Substitutions in an antibody Fv against a bacterial DUF7662 protein

The target is a bacterial DUF7662 domain-containing protein: MAKYAPLHEHLKSQIKVEIVMDFGEIEKIIGSKLPPSARKYSAWWAKGEAGQHVQKRAWLDAGYIVENFDIIRQRVTFQRRRS

The binder starts as this antibody Fv: VH: QVQLQQSDAELVKPGASVKISCKASGYTSTKSYYHWAKQKPEQGLEWIGYIYLEDDETKYNEKFKGKATLTADKSSSTAYMQLNSLTSEDSAVYFCKRVTLFHWGQGTTLTVSS VL: DIQMTQSPASLSVSVGETVTITCRASENIGGELAWYQQKQGKSPQLLVYAADDLLDGVPSRFSGSGSGTQYSLKINSLQSEDFGSYYCQHYINHLLTFGGGTRLEIK

This is the structural model for those sequences.
């Protein structure tokens, strides 16, 4: 999680239920480029093989899911899990 | 907390048009999809289409092309669906929903009666 | 166009029974599948997203599973508040397709 730790801290500090972020905003926060698969495949953002996808801990452990992956607009929507 | 408020139930005659609204409150971003779905009594949900609030991009289920027209007012965070050439087959509850999963409006009942 | 086939269409069961509802997609949907509960006269409420991720606050007797084209919602030890209608939905590329629904009624 070292690469995505800044994204985790950013989301953890948020109080909004819904957070829309451009891929570029995420890259600025993490200080490096997103991998090609993050820009191309919704599965990179969705829950799946959770134990093998350390990037997903960045938002899941902050209390968010990715509700929307938008390849054309280069955006994702983080939605707070119900508490 | 985001809430979606839809316009009131409508009773209309065949051949008329109706415009249903869906206003978001408690939020906020124009970077959002608004979807519409139809549900006839004791039947399932059918997706009608979406509008993206930021740029008015629309996409329609082929079944509803020509029947439904989706528009939006970015300044008021309100999405609209107009239904044309109404028949009894259009009698249903119509839902708006925001993004893809979580936020649903309360539904708008449309009754088309001669 | 990706079609969703949901079964059974209706089910009459008693409190305490275990039920399984299935949903089959005409194409691989990569786990981008949600399950909703709908009470009569109400809007649908999300139970499960991403095929198997249960929302916080949804009772643990609900579980989702599946991959590719085949998905299931299981309700263990059914409670009186679980009666109503259930729908699956894919959300690939912002296209939403719903299953035909399952009406779950008390026996």
């Amino acid at each position: 999680m070292a690469k995505y730790a800044p994204l985790h801290e950013h989301l953890k500090s948020q109080i909004k239920v819904e957070i829309v972020m451009d891929f570029g905003e995420i890259e600025k926060i993490i200080g490096s480029k997103l991998p090609p698969s993050a820009r191309k495949y919704s599965a990179w953002w969705a829950k799946g093989e959770a134990g093998q996808h350390v990037q997903k801990r960045a938002w899941l452990d902050a209390g968010y899911i990715v509700e929307n992956f938008d390849i054309i607009r280069q955006r994702v929507t983080f939605q707070r899990r119900r508490s | 907390q985001v809430q979606l408020q839809q316009s009131d139930a409508e009773l209309v005659k065949p051949g008329a048009s109706v415009k249903i609204s869906c206003k978001a409150s408690g939020y906020t971003s124009t970077k959002s999809y608004y979807h519409w779905a139809k549900q006839k009594p004791e039947q399932g949900l059918e997706w009608i289409g979406y509008i993206y609030l930021e740029d008015d991009e629309t996409k329609y289920n082929e079944k509803f092309k020509g029947k439904a027209t989706l528009t939006a007012d970015k300044s008021s965070s309100t999405a609209y669906m107009q239904l044309n050439s109404l028949t009894s087959e259009d009698s249903a509850v119509y839902f708006c929903k925001r993004v893809t999963l979580f936020h649903w409006g309360q539904g708008t009942t449309l009754t088309v009666s001669s | 166009d990706i079609q969703m086939t949901q079964s059974p269409a209706s089910l009459s069961v008693s409190v305490g029974e275990t039920v399984t509802i299935t949903c089959r997609a005409s194409e691989n949907i990569g786990g981008e599948l949600a399950w909703y509960q709908q009470k009569q006269g109400k809007s649908p409420q999300l139970l499960v997203y991403a095929a198997d991720d249960l929302l916080d606050g949804v009772p643990s007797r609900f579980s989702g599973s599946g991959s590719g084209t085949q998905y299931s919602l299981k309700i263990n030890s059914l409670q009186s508040e679980d009666f109503g209608s259930y729908y699956c939905q894919h959300y690939i590329n912002h296209l939403l397709t719903f299953g035909g629904g399952t009406r779950l009624e008390i026996k």

Heavy-chain residues carry the prefix H:, light-chain residues L:, and target residues no prefix. Numbering is sequential along each chain. All complexes here are modeled, and the binding outcomes are predicted from them rather than measured.

The site centers on a target strand running from I65 to D70, which CDR-H3 lies against. On one side, the heavy chain meets E18, V20, R73 and R75. On the other, the light chain reaches the helical residue S42 and the basic loop residues K47, R81 and R82. Each mutant is made from, and compared with, the parent sequence, meaning the best design so far.

Mutant 1. The substitution is K to H at position H:31 in CDR-H1, where lysine rests against V20 and R75 despite sharing the arginine's charge. The mutant ranks far worse. The model finds no reliable pose, perhaps because a short, rigid imidazole cannot replace lysine's long aliphatic stem.

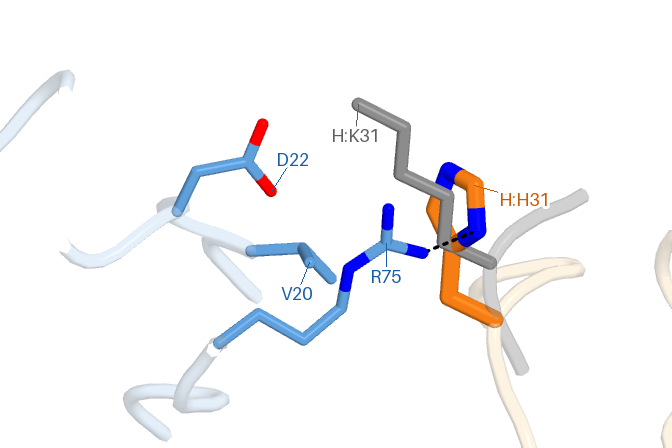
K to H at H:31 near V20, D22 and R75, with the old side chain gray, the new one orange and target residues blue. Dashes in these pictures mark polar contacts in a single prediction; the text goes by what most predictions agree on, which may be fewer bonds.

Mutant 2. E to I at position L:32 replaces a CDR-L1 glutamate that hydrogen-bonds to S42. This mutant is predicted to bind worse. Isoleucine touches S42 without bonding to it, and across the interface H:Y33 trades its hydrogen bond to D70 for one to R75. The new contacts apparently do not repay those lost.

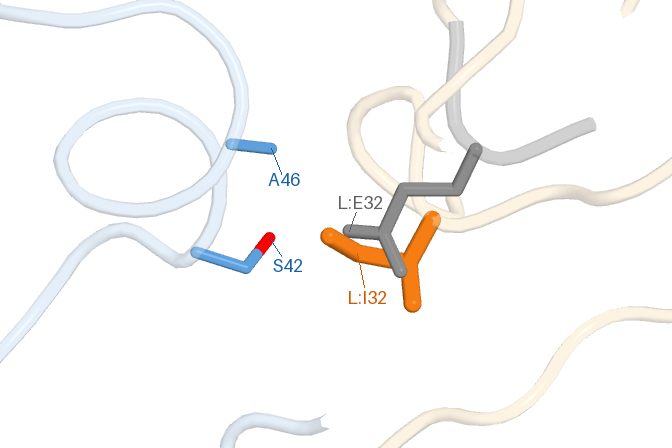
E to I at L:32, with S42 and A46.

Mutant 3. S to L at position H:32 changes a CDR-H1 serine that only grazes E18. By the model, the result is far less likely to bind. No dependable complex emerges. So faint a contact hardly explains this, though leucine may crowd the loop.

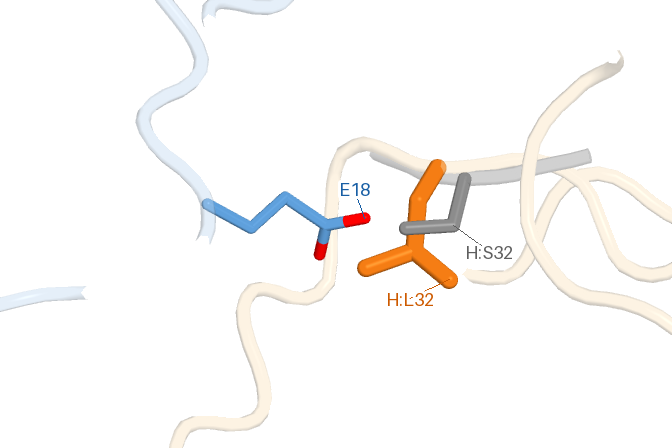
S to L at H:32, with E18.

Mutant 4. Y to W at position H:52 comes with R to K at position H:98. The CDR-H2 tyrosine lies against R73 and hydrogen-bonds to R75, while the CDR-H3 arginine forms a salt bridge with E18. The pair comes out far behind in the prediction, with its placement uncertain. Tryptophan's bulk, lysine's shorter reach or both could be responsible.

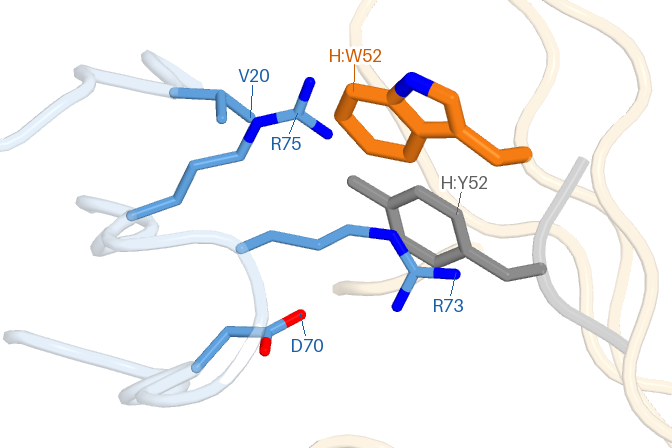
Y to W at H:52, with V20, D70, R73 and R75.

Mutant 5. L to R at position H:101 alters a CDR-H3 leucine that leans on E67 and hydrogen-bonds to it through the binder's backbone. Predicted binding is far worse, and the model cannot settle on a pose. Although arginine could in principle pair with E67, this spot may need leucine's compact, nonpolar shape.

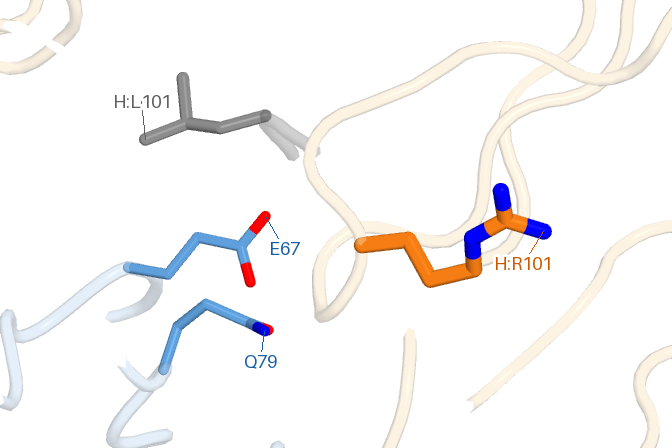
L to R at H:101, laid onto the parent's pose beside E67 and Q79.

Mutant 6. Y to I at position H:52 replaces the tyrosine that contacts R73 and R75. The mutant ranks worse. Isoleucine scarcely reaches R73 and offers R75 no hydrogen bond. H:E54 gains a salt bridge to R73, but this seems a poor exchange for the ring and its hydroxyl.

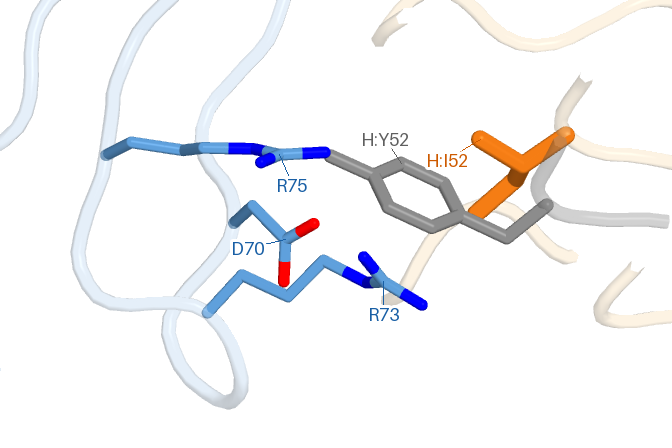
Y to I at H:52, with D70, R73 and R75.

Mutant 7. Y to S at position H:52 changes the same tyrosine, alongside F to Y at position H:102. That CDR-H3 phenylalanine sits against I65, E67 and Q79, its backbone bonded to E67. The combination comes out behind in the prediction. Serine only brushes R73, and H:Y102 keeps I65 and Q79 but loses E67. The loss at H:52 echoes mutant 6, though either substitution could contribute.

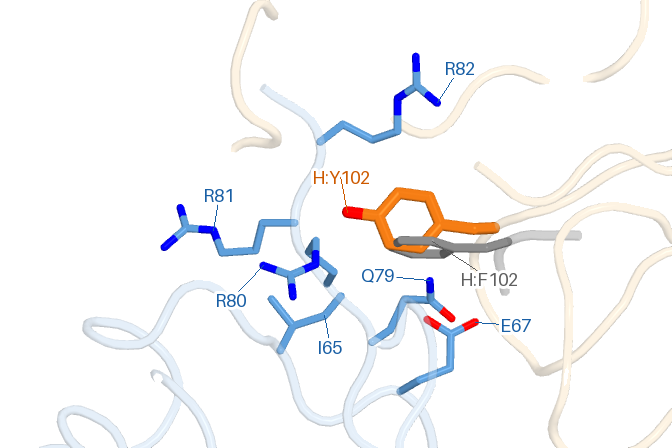
F to Y at H:102, with I65, E67 and Q79 through R82.

Mutant 8. E to R at position H:54 reverses the charge of a CDR-H2 glutamate paired with R75. The model rates this mutant far less likely to bind and gives it no convincing pose. Repulsion from R73 and R75 is the likely cause.

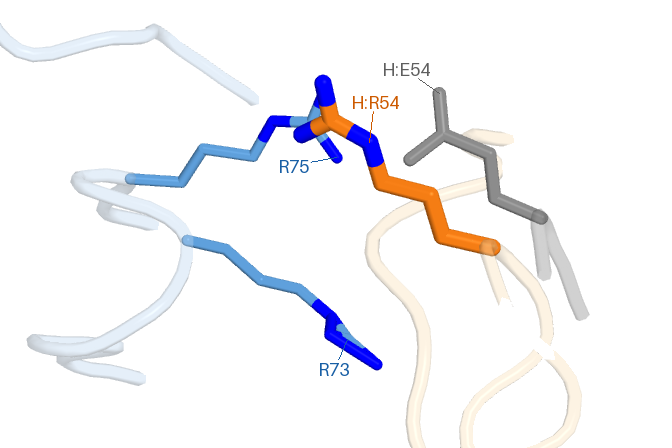
E to R at H:54, laid onto the parent's pose beside R73 and R75.

Mutant 9. E to R at position H:54 is now combined with Y to L at position L:49. The glutamate pairs with R75, and the framework tyrosine touches I65. This mutant ranks far worse, with no reliable placement. The charge reversal alone does as much, so the leucine's effect cannot be read.

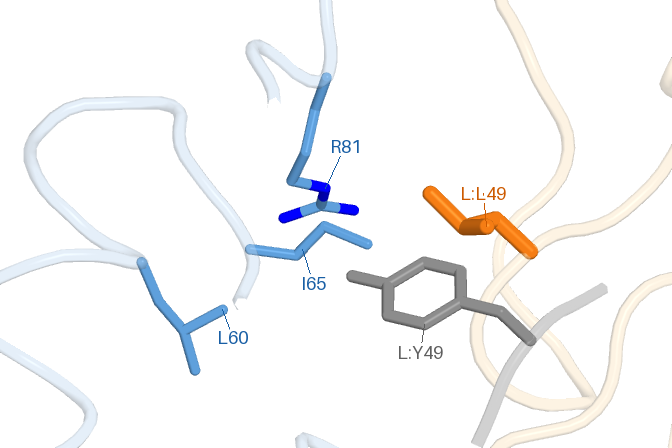
Y to L at L:49, with L60, I65 and R81.

Mutant 10. E to D at position H:54 shortens the partner of R75, while F to H at position H:102 changes the ring against I65, E67 and Q79. The prediction is essentially unchanged, and the parent sequence stays. Aspartate makes no lasting contact, and histidine touches only E67. Compared with mutant 8, this suggests that avoiding positive charge at H:54 matters more than the salt bridge itself, although the two substitutions could offset each other.

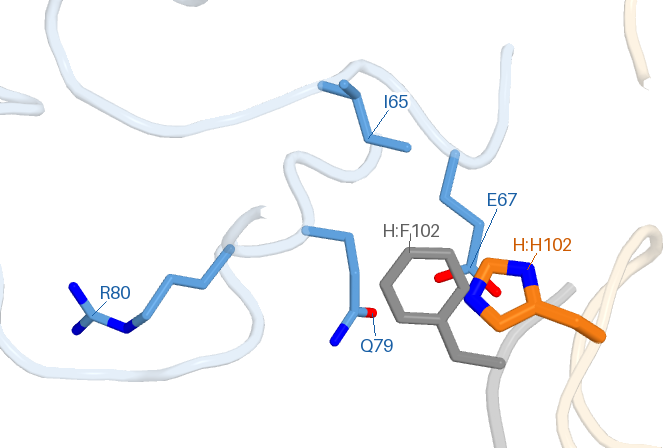
F to H at H:102, with I65, E67, Q79 and R80.

Mutant 11. V to G at position H:99 removes a CDR-H3 side chain lying against E67 and N68. The mutant is predicted to bind better and becomes the parent sequence. Glycine hardly touches E67, and the backbone bond from H:F102 to E67 disappears, so contacts do not explain the gain. Glycine may let the loop sit against the strand with less strain.

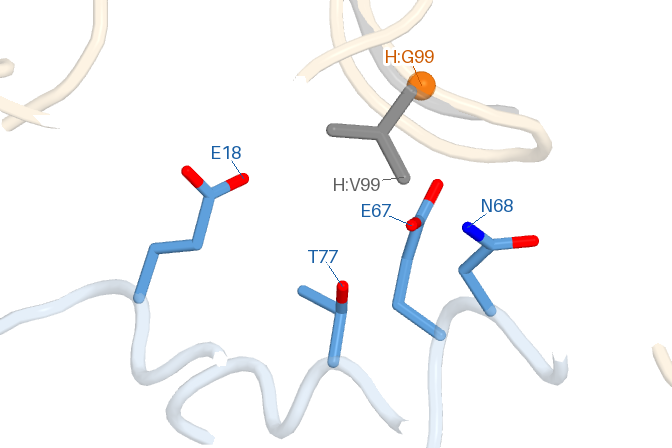
V to G at H:99, with E18, E67, N68 and T77.

Mutant 12. E to V at position L:32 replaces the glutamate that now both touches and hydrogen-bonds to S42. It comes out ahead in the prediction and is carried forward. Valine nestles against S42 and A43. Hydrogen bonds form from H:T100 to the backbone of E67 and from the backbone of L:A50 to K47, while L:H94 loosens from N68 and D70. Since isoleucine ranked worse here, nonpolar character alone seems insufficient. Valine's smaller size, or the presence of H:G99, may make the difference.

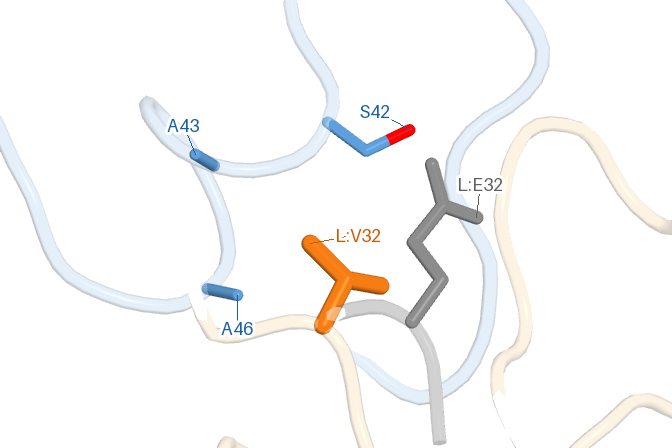
E to V at L:32, with S42, A43 and A46.

Mutant 13. H to Q at position L:94 changes a CDR-L3 histidine that now only skims N68, F69 and D70. The mutant ranks about level with the parent sequence and is not kept. Glutamine hydrogen-bonds to N68 and the backbone of F69, and H:H103 gains a bond to Q79. These bonds may only repay the cost of taking polar groups out of water.

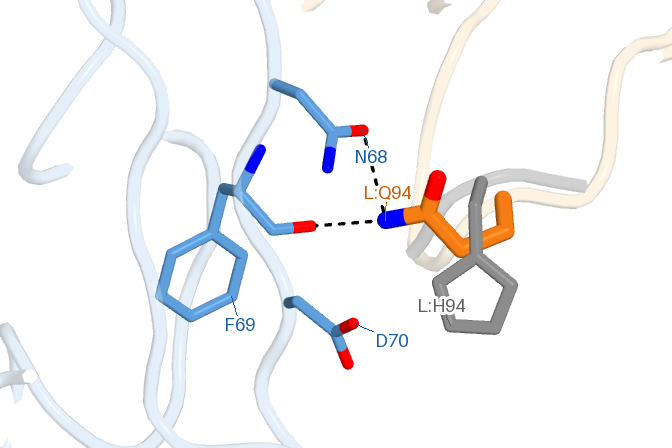
H to Q at L:94, with N68, F69 and D70.

Mutant 14. H to T at position L:94 replaces the same lightly engaged histidine. Predicted binding stays about the same, so the parent sequence stands. Threonine just brushes N68 and D70, apparently swapping one marginal contact for another.

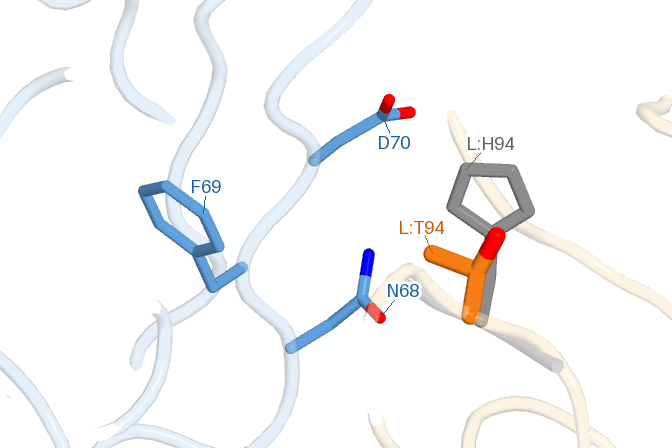
H to T at L:94, with N68, F69 and D70.

Mutant 15. D to T at position L:52 replaces a CDR-L2 aspartate that forms a salt bridge with K47. By the model, binding is about equally likely, and the aspartate is retained. Threonine makes slight contact with A50. Salt bridges from L:D53 to K56 and L:D56 to R81 also disappear, but L:D53 finds G48 and E49, which may compensate.

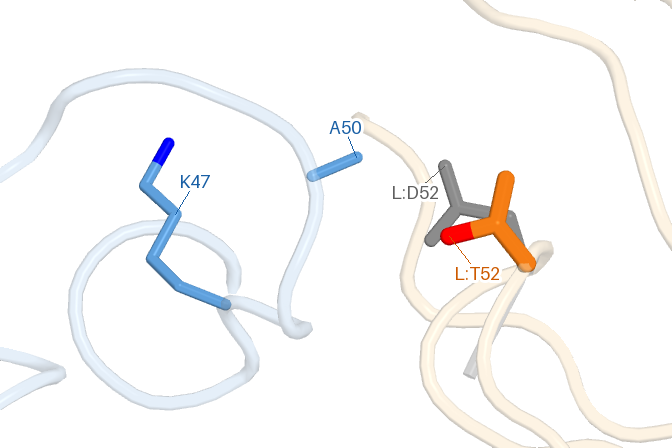
D to T at L:52, with K47 and A50.

Mutant 16. S to V at position H:32 comes with H to Q at position L:94. The serine has no stable target contact, and the histidine lightly touches N68, F69 and D70. The pair ranks better and becomes the parent sequence. Glutamine again bonds to N68 and the backbone of F69, while valine makes no stable contact. Because glutamine alone was neutral, valine probably contributes, by itself or together with it. It may brace CDR-H1 in a space too small for the leucine of mutant 3.

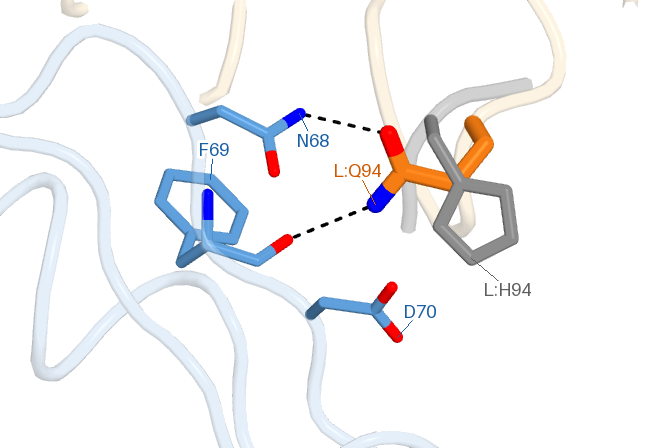
H to Q at L:94 in the double mutant, with N68, F69 and D70.

Mutant 16 is the best design overall and is predicted to bind far better than the start. It carries S to V at H:32, V to G at H:99, E to V at L:32 and H to Q at L:94.

Final sequence: VH: QVQLQQSDAELVKPGASVKISCKASGYTSTKVYYHWAKQKPEQGLEWIGYIYLEDDETKYNEKFKGKATLTADKSSSTAYMQLNSLTSEDSAVYFCKRGTLFHWGQGTTLTVSS VL: DIQMTQSPASLSVSVGETVTITCRASENIGGVLAWYQQKQGKSPQLLVYAADDLLDGVPSRFSGSGSGTQYSLKINSLQSEDFGSYYCQHYINQLLTFGGGTRLEIK

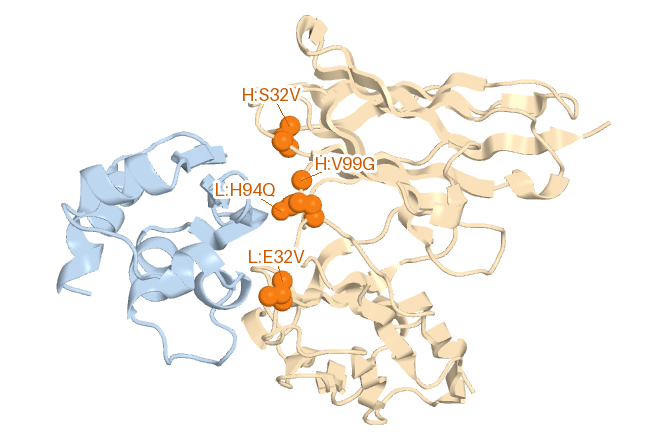
The final complex, with the target pale blue, the binder pale orange and side chains that differ from the start as orange spheres.

The predictions favor a binder that lays H:T100, H:L101 and H:F102 along the strand around E67, combining backbone hydrogen bonds with side-chain packing, with glycine just before them at H:99. Around R73 and R75, they favor tyrosine at H:52 within the acidic cluster H:E54, H:D55 and H:E57. The modeled interface also keeps H:K31 against V20, H:Y33 on D70 and H:R98 paired with E18. On the light chain, a small nonpolar valine at L:32 suits S42 and A43, and CDR-L2 aspartates meet K47, K56 and R81, though the one at L:52 appears replaceable. Glutamine at L:94 shows a predicted gain only alongside valine at H:32. The predictions argue against arginine at H:54 or H:101, histidine at H:31, leucine at H:32, replacing H:Y52 and, at least in the starting design, isoleucine at L:32.